# Shaping a minibinder against an Acinetobacter hydrolase

The starting design is a helical minibinder of 91 residues that rests its first two helices against ADP-ribosyl-(dinitrogen reductase) hydrolase from Acinetobacter.

Target sequence: MTCDEPDLEFHFSTQILQKLDEKHGVTIEEVYEAFDNSDGRTLIDTREKHKSNPPTEWFISQTRKGRSLKICYVFDPDTNTIFVKTAYEPNQEEVRIFNKYA

Starting design: SEERRRRRRRLILYMRNIAGYNERVGLTPAQAIRAIRYILKNAEDNEDTREARRQLRRILRAVENGEGDFDDLVRALMATIRRLIRIAQAQ

Helix 1 lays L13, Y14, N17 and I18 across an aromatic patch that includes target F35, Y73 and F75. On either side, R10 and R24 form salt bridges with target D36 and E57. Helix 2 faces an acidic region made of target E5, D7 and D78.

All structures and binding outcomes here come from computation, and none has been measured. Each trial alters the working design, meaning the best one so far. Residues belong to the binder unless marked as the target's.

## 1. R9->Y

R9, in helix 1, rests against target D36. Does R9->Y improve predicted binding?

No, it is a regression. Tyrosine touches target D36 and N37, but probably suits this acidic spot less well than a positive side chain.

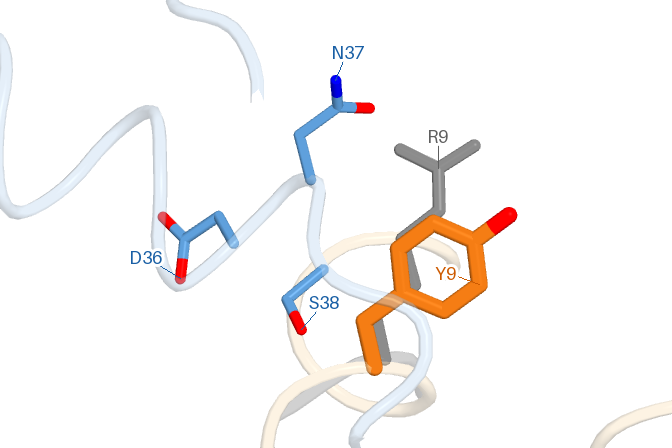
R9->Y, with the old side chain gray, the new one orange, and target D36, N37 and S38 blue. Only one of the repeated predictions is pictured each time, with dashes for its possible hydrogen bonds; the discussion ignores those that don't recur across predictions.

## 2. Y14->F/R16->H

Y14 lies against target F75 and N80, hydrogen bonding to the latter. R16 hydrogen bonds to the backbone of target D39 and touches target G40, close to target R41. Is Y14->F/R16->H predicted to beat the working design?

Yes, it is an improvement, and both changes carry forward. F14 keeps the packing without the hydrogen bond, while H16 keeps both of arginine's contacts. Relief of repulsion from target R41 may help, though neither change is tested alone.

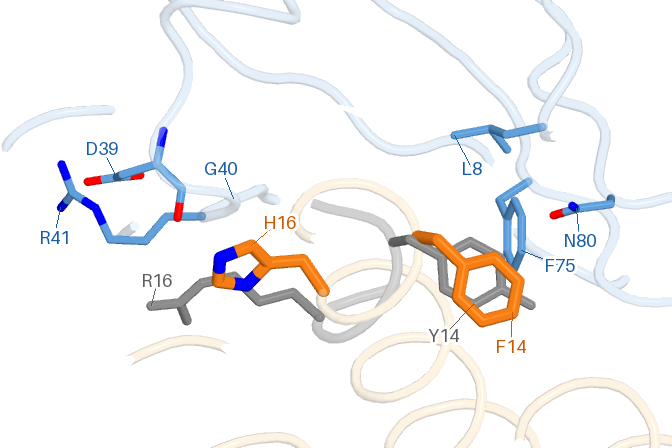
Y14->F/R16->H with target D39, G40, R41, F75 and N80.

## 3. R9->D/R10->I/V25->F

R9 and R10 both form salt bridges with target D36, and R10 also touches target F10. V25 grazes target N53, P54 and P55. What is the predicted effect of R9->D/R10->I/V25->F on binding?

Strongly negative. F25 settles against that loop and I10 finds target L8, but both salt bridges vanish. Losing them while placing an acid near target D36 plausibly outweighs the added packing.

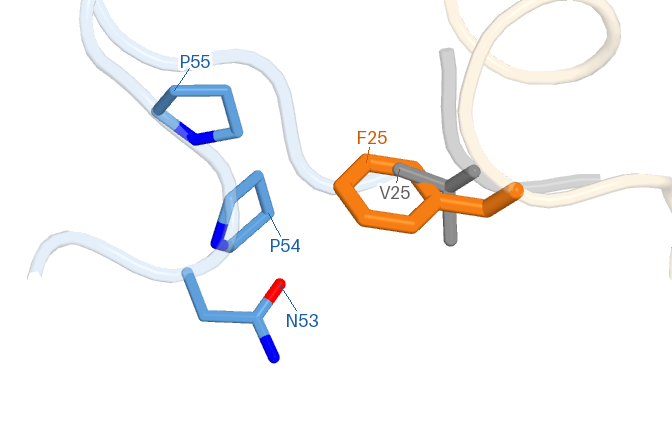
V25->F beside target N53, P54 and P55.

## 4. R34->I

R34, in helix 2, leans on target E5 and forms a salt bridge with target D78. Does R34->I improve modelled binding?

No, it is a large regression. Isoleucine only brushes target P6, P77, D78 and N80. It seems to lack the reach and charge that this acidic region favors.

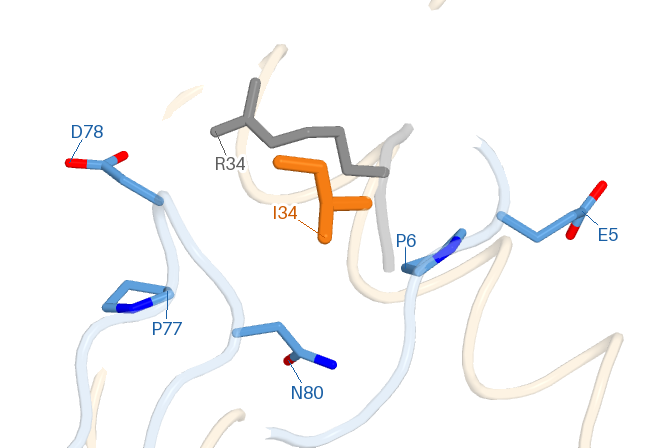
R34->I among target E5, P6, P77, D78 and N80.

## 5. Q31->Y

Q31 hydrogen bonds to target D78. Should we expect Q31->Y to bind better than the working design?

No, it is predicted to be a long step backward. The variant cannot be placed reliably on the target, so its contacts are unknown. Perhaps the rigid ring cannot fit where glutamine makes its bond.

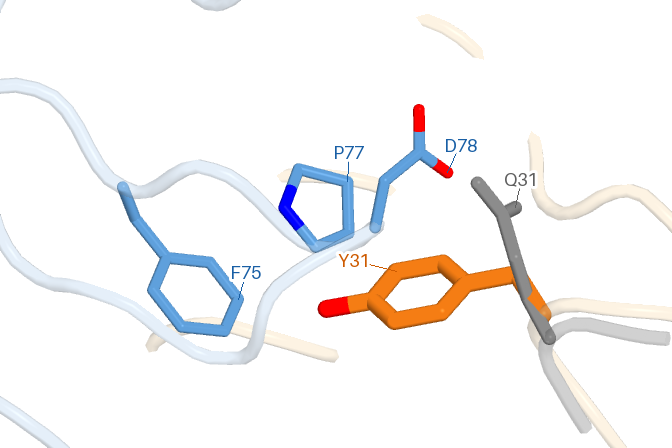
Q31->Y with target F75, P77 and D78.

## 6. R37->K

R37 sits against target E5. What does R37->K do to predicted binding?

Neutral, so R37 stays. Lysine touches the same glutamate, suggesting that either long, positive side chain serves here.

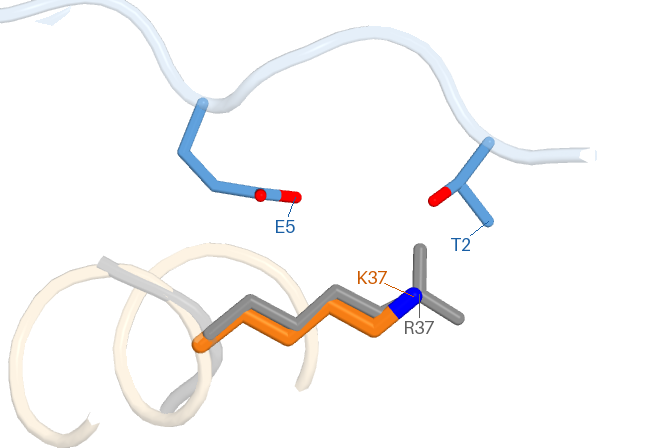
R37->K near target T2 and E5.

## 7. R34->F/K41->E

R34 touches target E5 and pairs with target D78, while K41 skims target D4, E5 and D7. Does R34->F/K41->E improve computed binding?

No, it is a severe regression. F34 meets target E5, P6 and N80 but cannot form the salt bridge, and E41 hardly reaches target C3. Removing two positive charges and adding a negative one probably suits this acidic surface poorly.

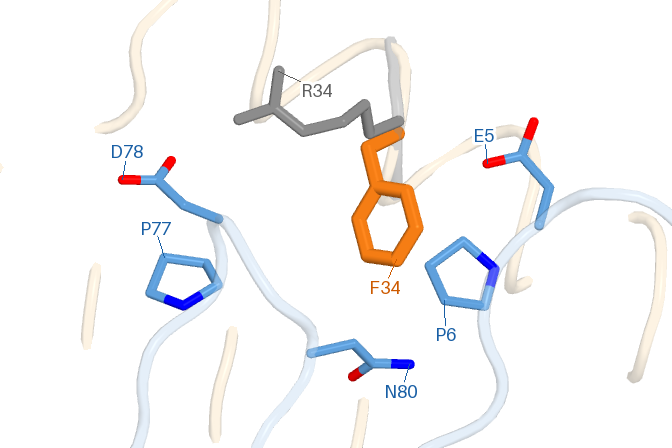
R34->F with target E5, P6, D78 and N80.

## 8. I18->F

I18 rests on target F75. Is I18->F predicted to improve on the working design?

No, it is a step backward. Phenylalanine lies against target P77 instead, which suggests that the larger ring does not fit isoleucine's place on the aromatic patch.

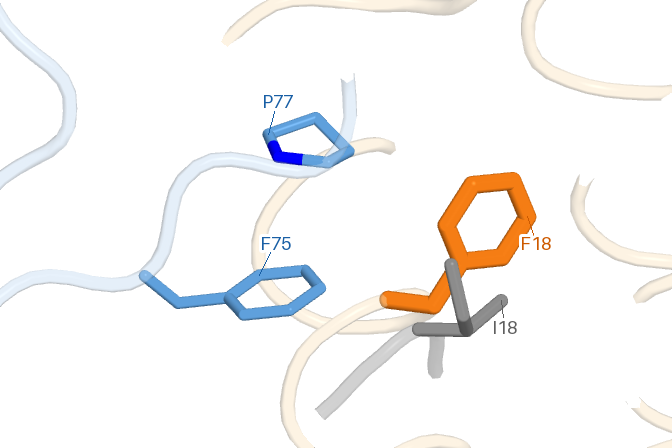
I18->F beside target F75 and P77.

## 9. H16->F

H16 hydrogen bonds to the backbone of target D39 and touches target G40. What is the modelled effect of H16->F on binding?

Positive, and F16 joins the working design. The hydrogen bond goes, and the ring lies against target D39 and G40. Glycine leaves the backbone exposed, which may welcome a broad, flat side chain. Elsewhere, R10 and R24 gain hydrogen bonds to target L8 and T42.

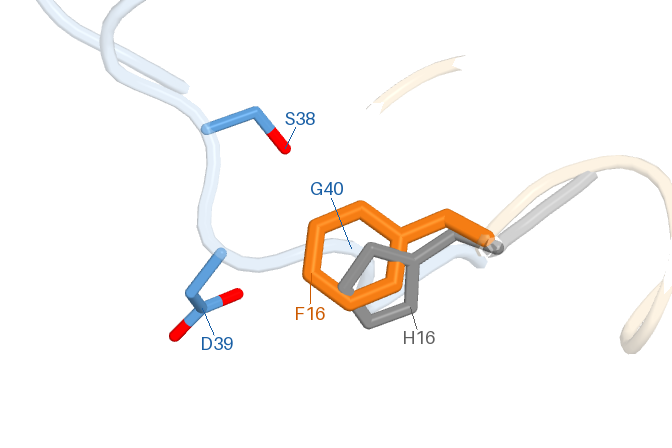
H16->F with target S38, D39 and G40.

## 10. R9->H/L13->V/R37->P

R9 pairs with target D36, L13 nestles among target L8, F10, F35 and I82, and R37 touches target E5. Does R9->H/L13->V/R37->P improve predicted binding?

No, it is a large regression, and the binder shifts. H9 trades the salt bridge for a hydrogen bond to the backbone of target D36, while V13 and P37 make only glancing contact. Valine may be too short, and proline may distort helix 2, but their effects cannot be separated.

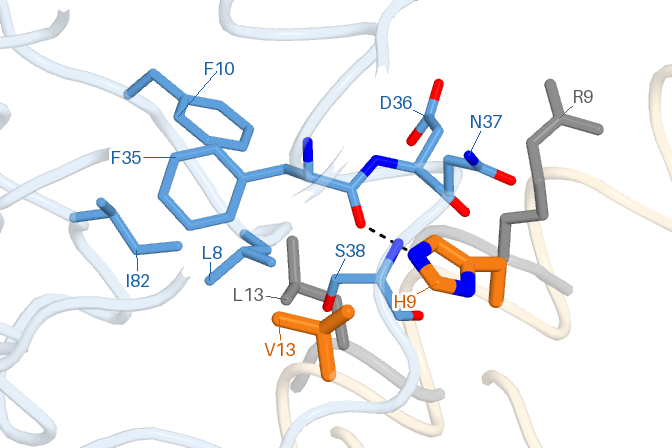
R9->H/L13->V with target L8, F10, F35, D36 and I82.

## 11. N17->H/Y38->I

N17 touches target Y73 and F75, hydrogen bonding to the tyrosine. Y38 lies along target E5 and D7. Is N17->H/Y38->I predicted to outdo the working design?

No, it falls far behind, and no dependable pose emerges. Histidine might crowd the aromatic patch, or isoleucine might suit the acidic loop badly, but there are no contacts to settle it.

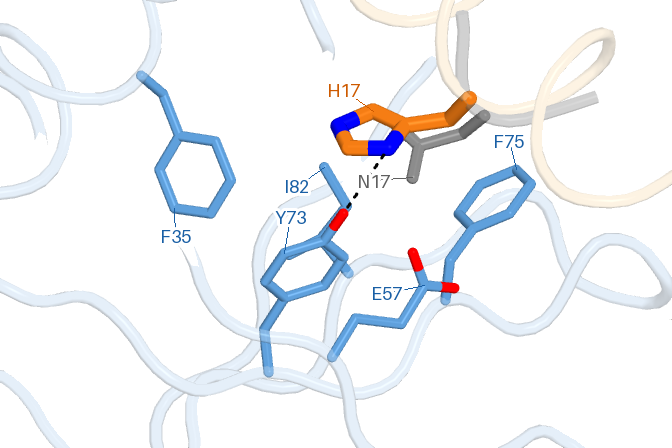
N17->H among target F35, Y73, F75 and I82.

## 12. R34->K

R34 holds its salt bridge with target D78. How does R34->K affect computed binding?

Neutral, and R34 remains. Lysine touches target E5 and hydrogen bonds to the backbone of target D78. Set beside the isoleucine result, this suggests that a long, positive side chain matters more than the exact contact.

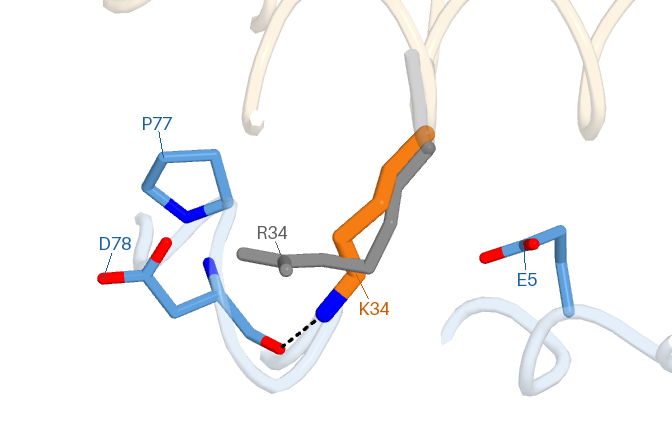
R34->K with target E5, P77 and D78.

## 13. F14->P

F14 presses against target F75 and N80. Does F14->P improve modelled binding?

No, it is a regression. Proline touches target L8 instead, and neighboring L13 loses target I82. The missing ring and proline's disruption of helical hydrogen bonding are both likely costs.

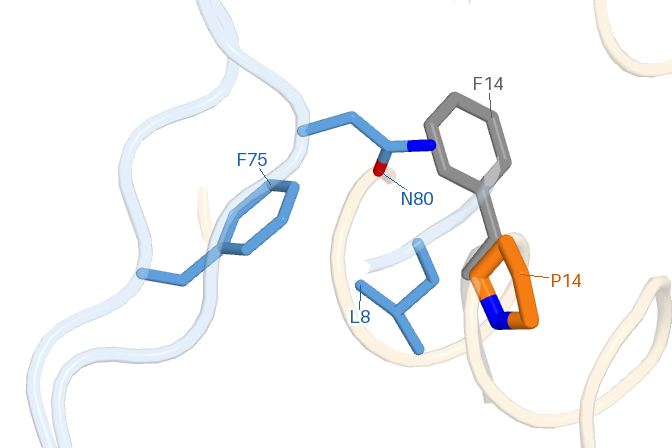
F14->P near target L8, F75 and N80.

## 14. R10->E/F14->V/N17->T

R10 touches target L8 and hydrogen bonds to its backbone. F14 meets target F75 and N80, and N17 contacts target Y73 and F75. Should we expect R10->E/F14->V/N17->T to improve on the working design?

No, the prediction is a major step backward, with no trustworthy placement. Smaller, beta-branched side chains could leave the aromatic patch uncovered and weaken the helix, while glutamate could repel target D36.

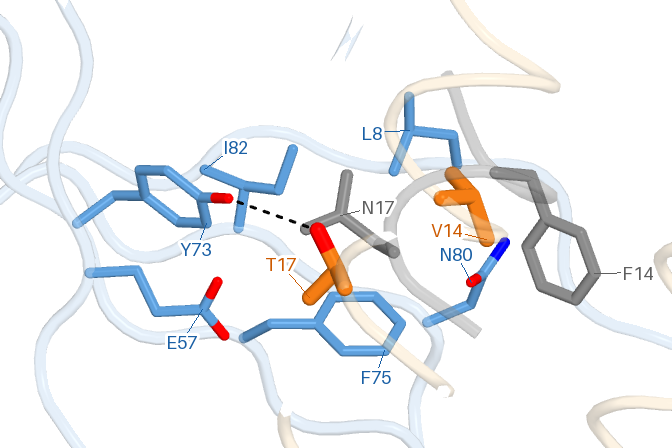
F14->V/N17->T with target Y73, F75, N80 and I82.

## 15. E64->Q

E64, in helix 3, makes no lasting contact with the target. What does E64->Q do to predicted binding?

The effect is neutral, and E64 stays. Glutamine makes no lasting contact either, so the position is probably too remote for this change to matter.

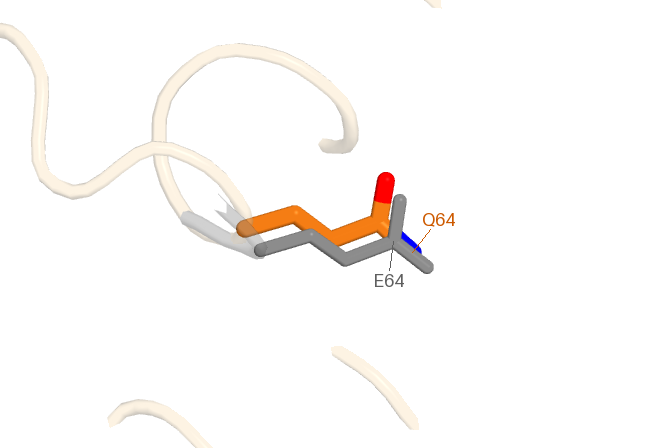
E64->Q, with no target residue near enough to draw.

## 16. F16->L/R34->N/R37->Y

F16 covers target D39 and G40, R34 pairs with target D78, and R37 touches target E5. Does F16->L/R34->N/R37->Y improve computed binding?

No, it is a steep regression, and the pose is uncertain. Losing the charge at position 34 is a plausible contributor, given the earlier trials, though the other changes may add to the damage.

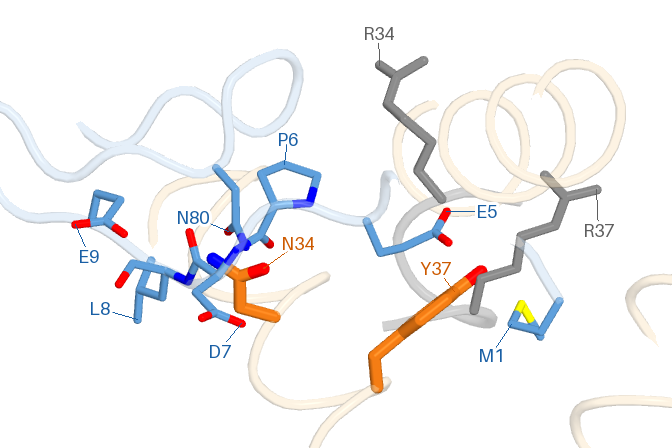
R34->N/R37->Y, laid onto the earlier design's pose, near target E5, P6, D7 and N80.

## 17. Y21->E/R24->V

Y21 lies against target P54 and P77. R24 touches target I44, hydrogen bonds to target T42 and forms a salt bridge with target E57. Is Y21->E/R24->V predicted to surpass the working design?

No, it is far worse, with no convincing way to sit on the target. Glutamate presumably cannot replace a ring against prolines, and valine offers neither arginine's reach nor its charge. Either loss could dominate.

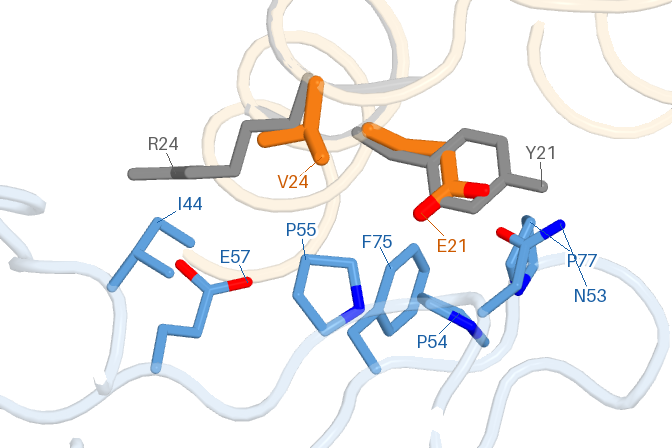
Y21->E/R24->V, laid onto the earlier design's pose, with target I44, P54, E57 and P77.

## 18. F16->H/R24->H/T80->V

F16 rests on target D39 and G40, and R24 engages target T42, I44 and E57. T80, in helix 4, has no consistent target contact. What is the predicted effect of F16->H/R24->H/T80->V on binding?

Negative. H16 regains its bond to the backbone of target D39, H24 keeps only target I44, and V80 stays out of contact. Undoing the gain of trial 9 and losing the salt bridge probably both count.

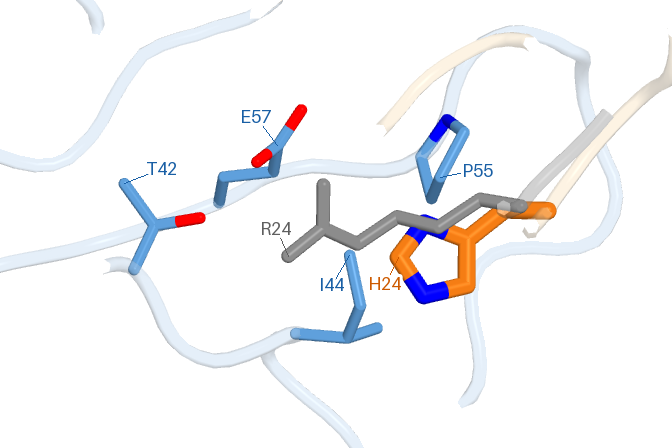
R24->H with target T42, I44, P55 and E57.

## 19. R6->A/N17->L/G20->N

Neither R6 nor G20 touches the target consistently. N17 sits against target Y73 and F75, hydrogen bonding to the former. Does R6->A/N17->L/G20->N improve predicted binding?

Yes, it is an improvement, and all three changes are kept. L17 gives up the hydrogen bond but nestles among target L8, Y73, F75 and I82. N20 hydrogen bonds to the backbone of target G40, while A6 stays clear. Fuller hydrophobic packing and the new bond may both help, though no change is isolated.

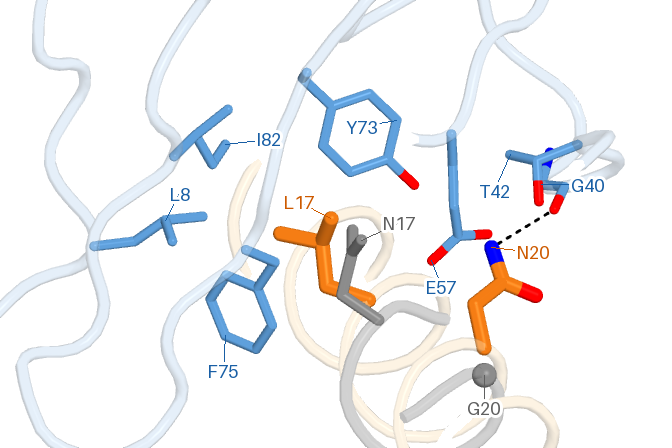
N17->L/G20->N with target L8, G40, Y73, F75 and I82.

## What this target wants

The best design overall carries R6->A/Y14->F/R16->F/N17->L/G20->N. It is predicted to bind far better than the start, and its interface is modelled with confidence.

Final design: SEERRARRRRLILFMFLIANYNERVGLTPAQAIRAIRYILKNAEDNEDTREARRQLRRILRAVENGEGDFDDLVRALMATIRRLIRIAQAQ

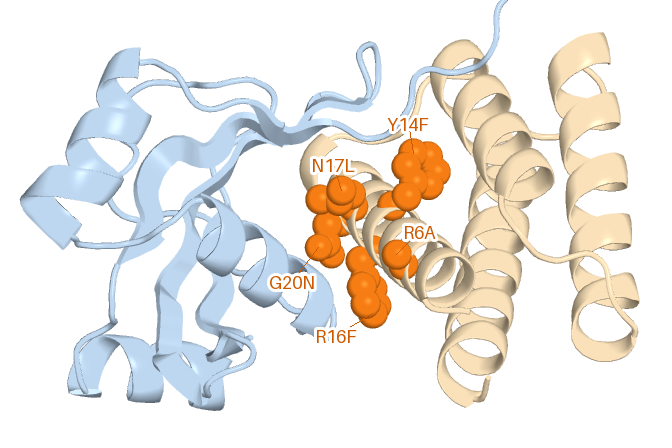
The whole final complex, with the target pale blue, the binder pale orange and the side chains that differ from the start as orange spheres.

The predictions favor a hydrophobic middle on helix 1: leucines at 13 and 17 against target L8, F35, Y73, F75 and I82, and isoleucine at 18 on target F75. Around that core they favor rings, with F14 against target N80, F16 over target D39 and G40, and Y21 against target P54 and P77.

At the edges, they favor long, positive side chains facing acids: R9 and R10 at target D36, R24 at target E57, and arginine or lysine at 34 and 37 near target D78 and E5. The amides N20 and Q31 add hydrogen bonds to target G40 and D78. The evidence is firmest at positions 9, 14, 16, 18, 31, 34 and 37, which are each changed alone.

The predictions disfavor stripping positive charge from these edges, introducing acids, putting proline in the contacting helices, shrinking the core side chains, and placing bulky rings at 18 or 31.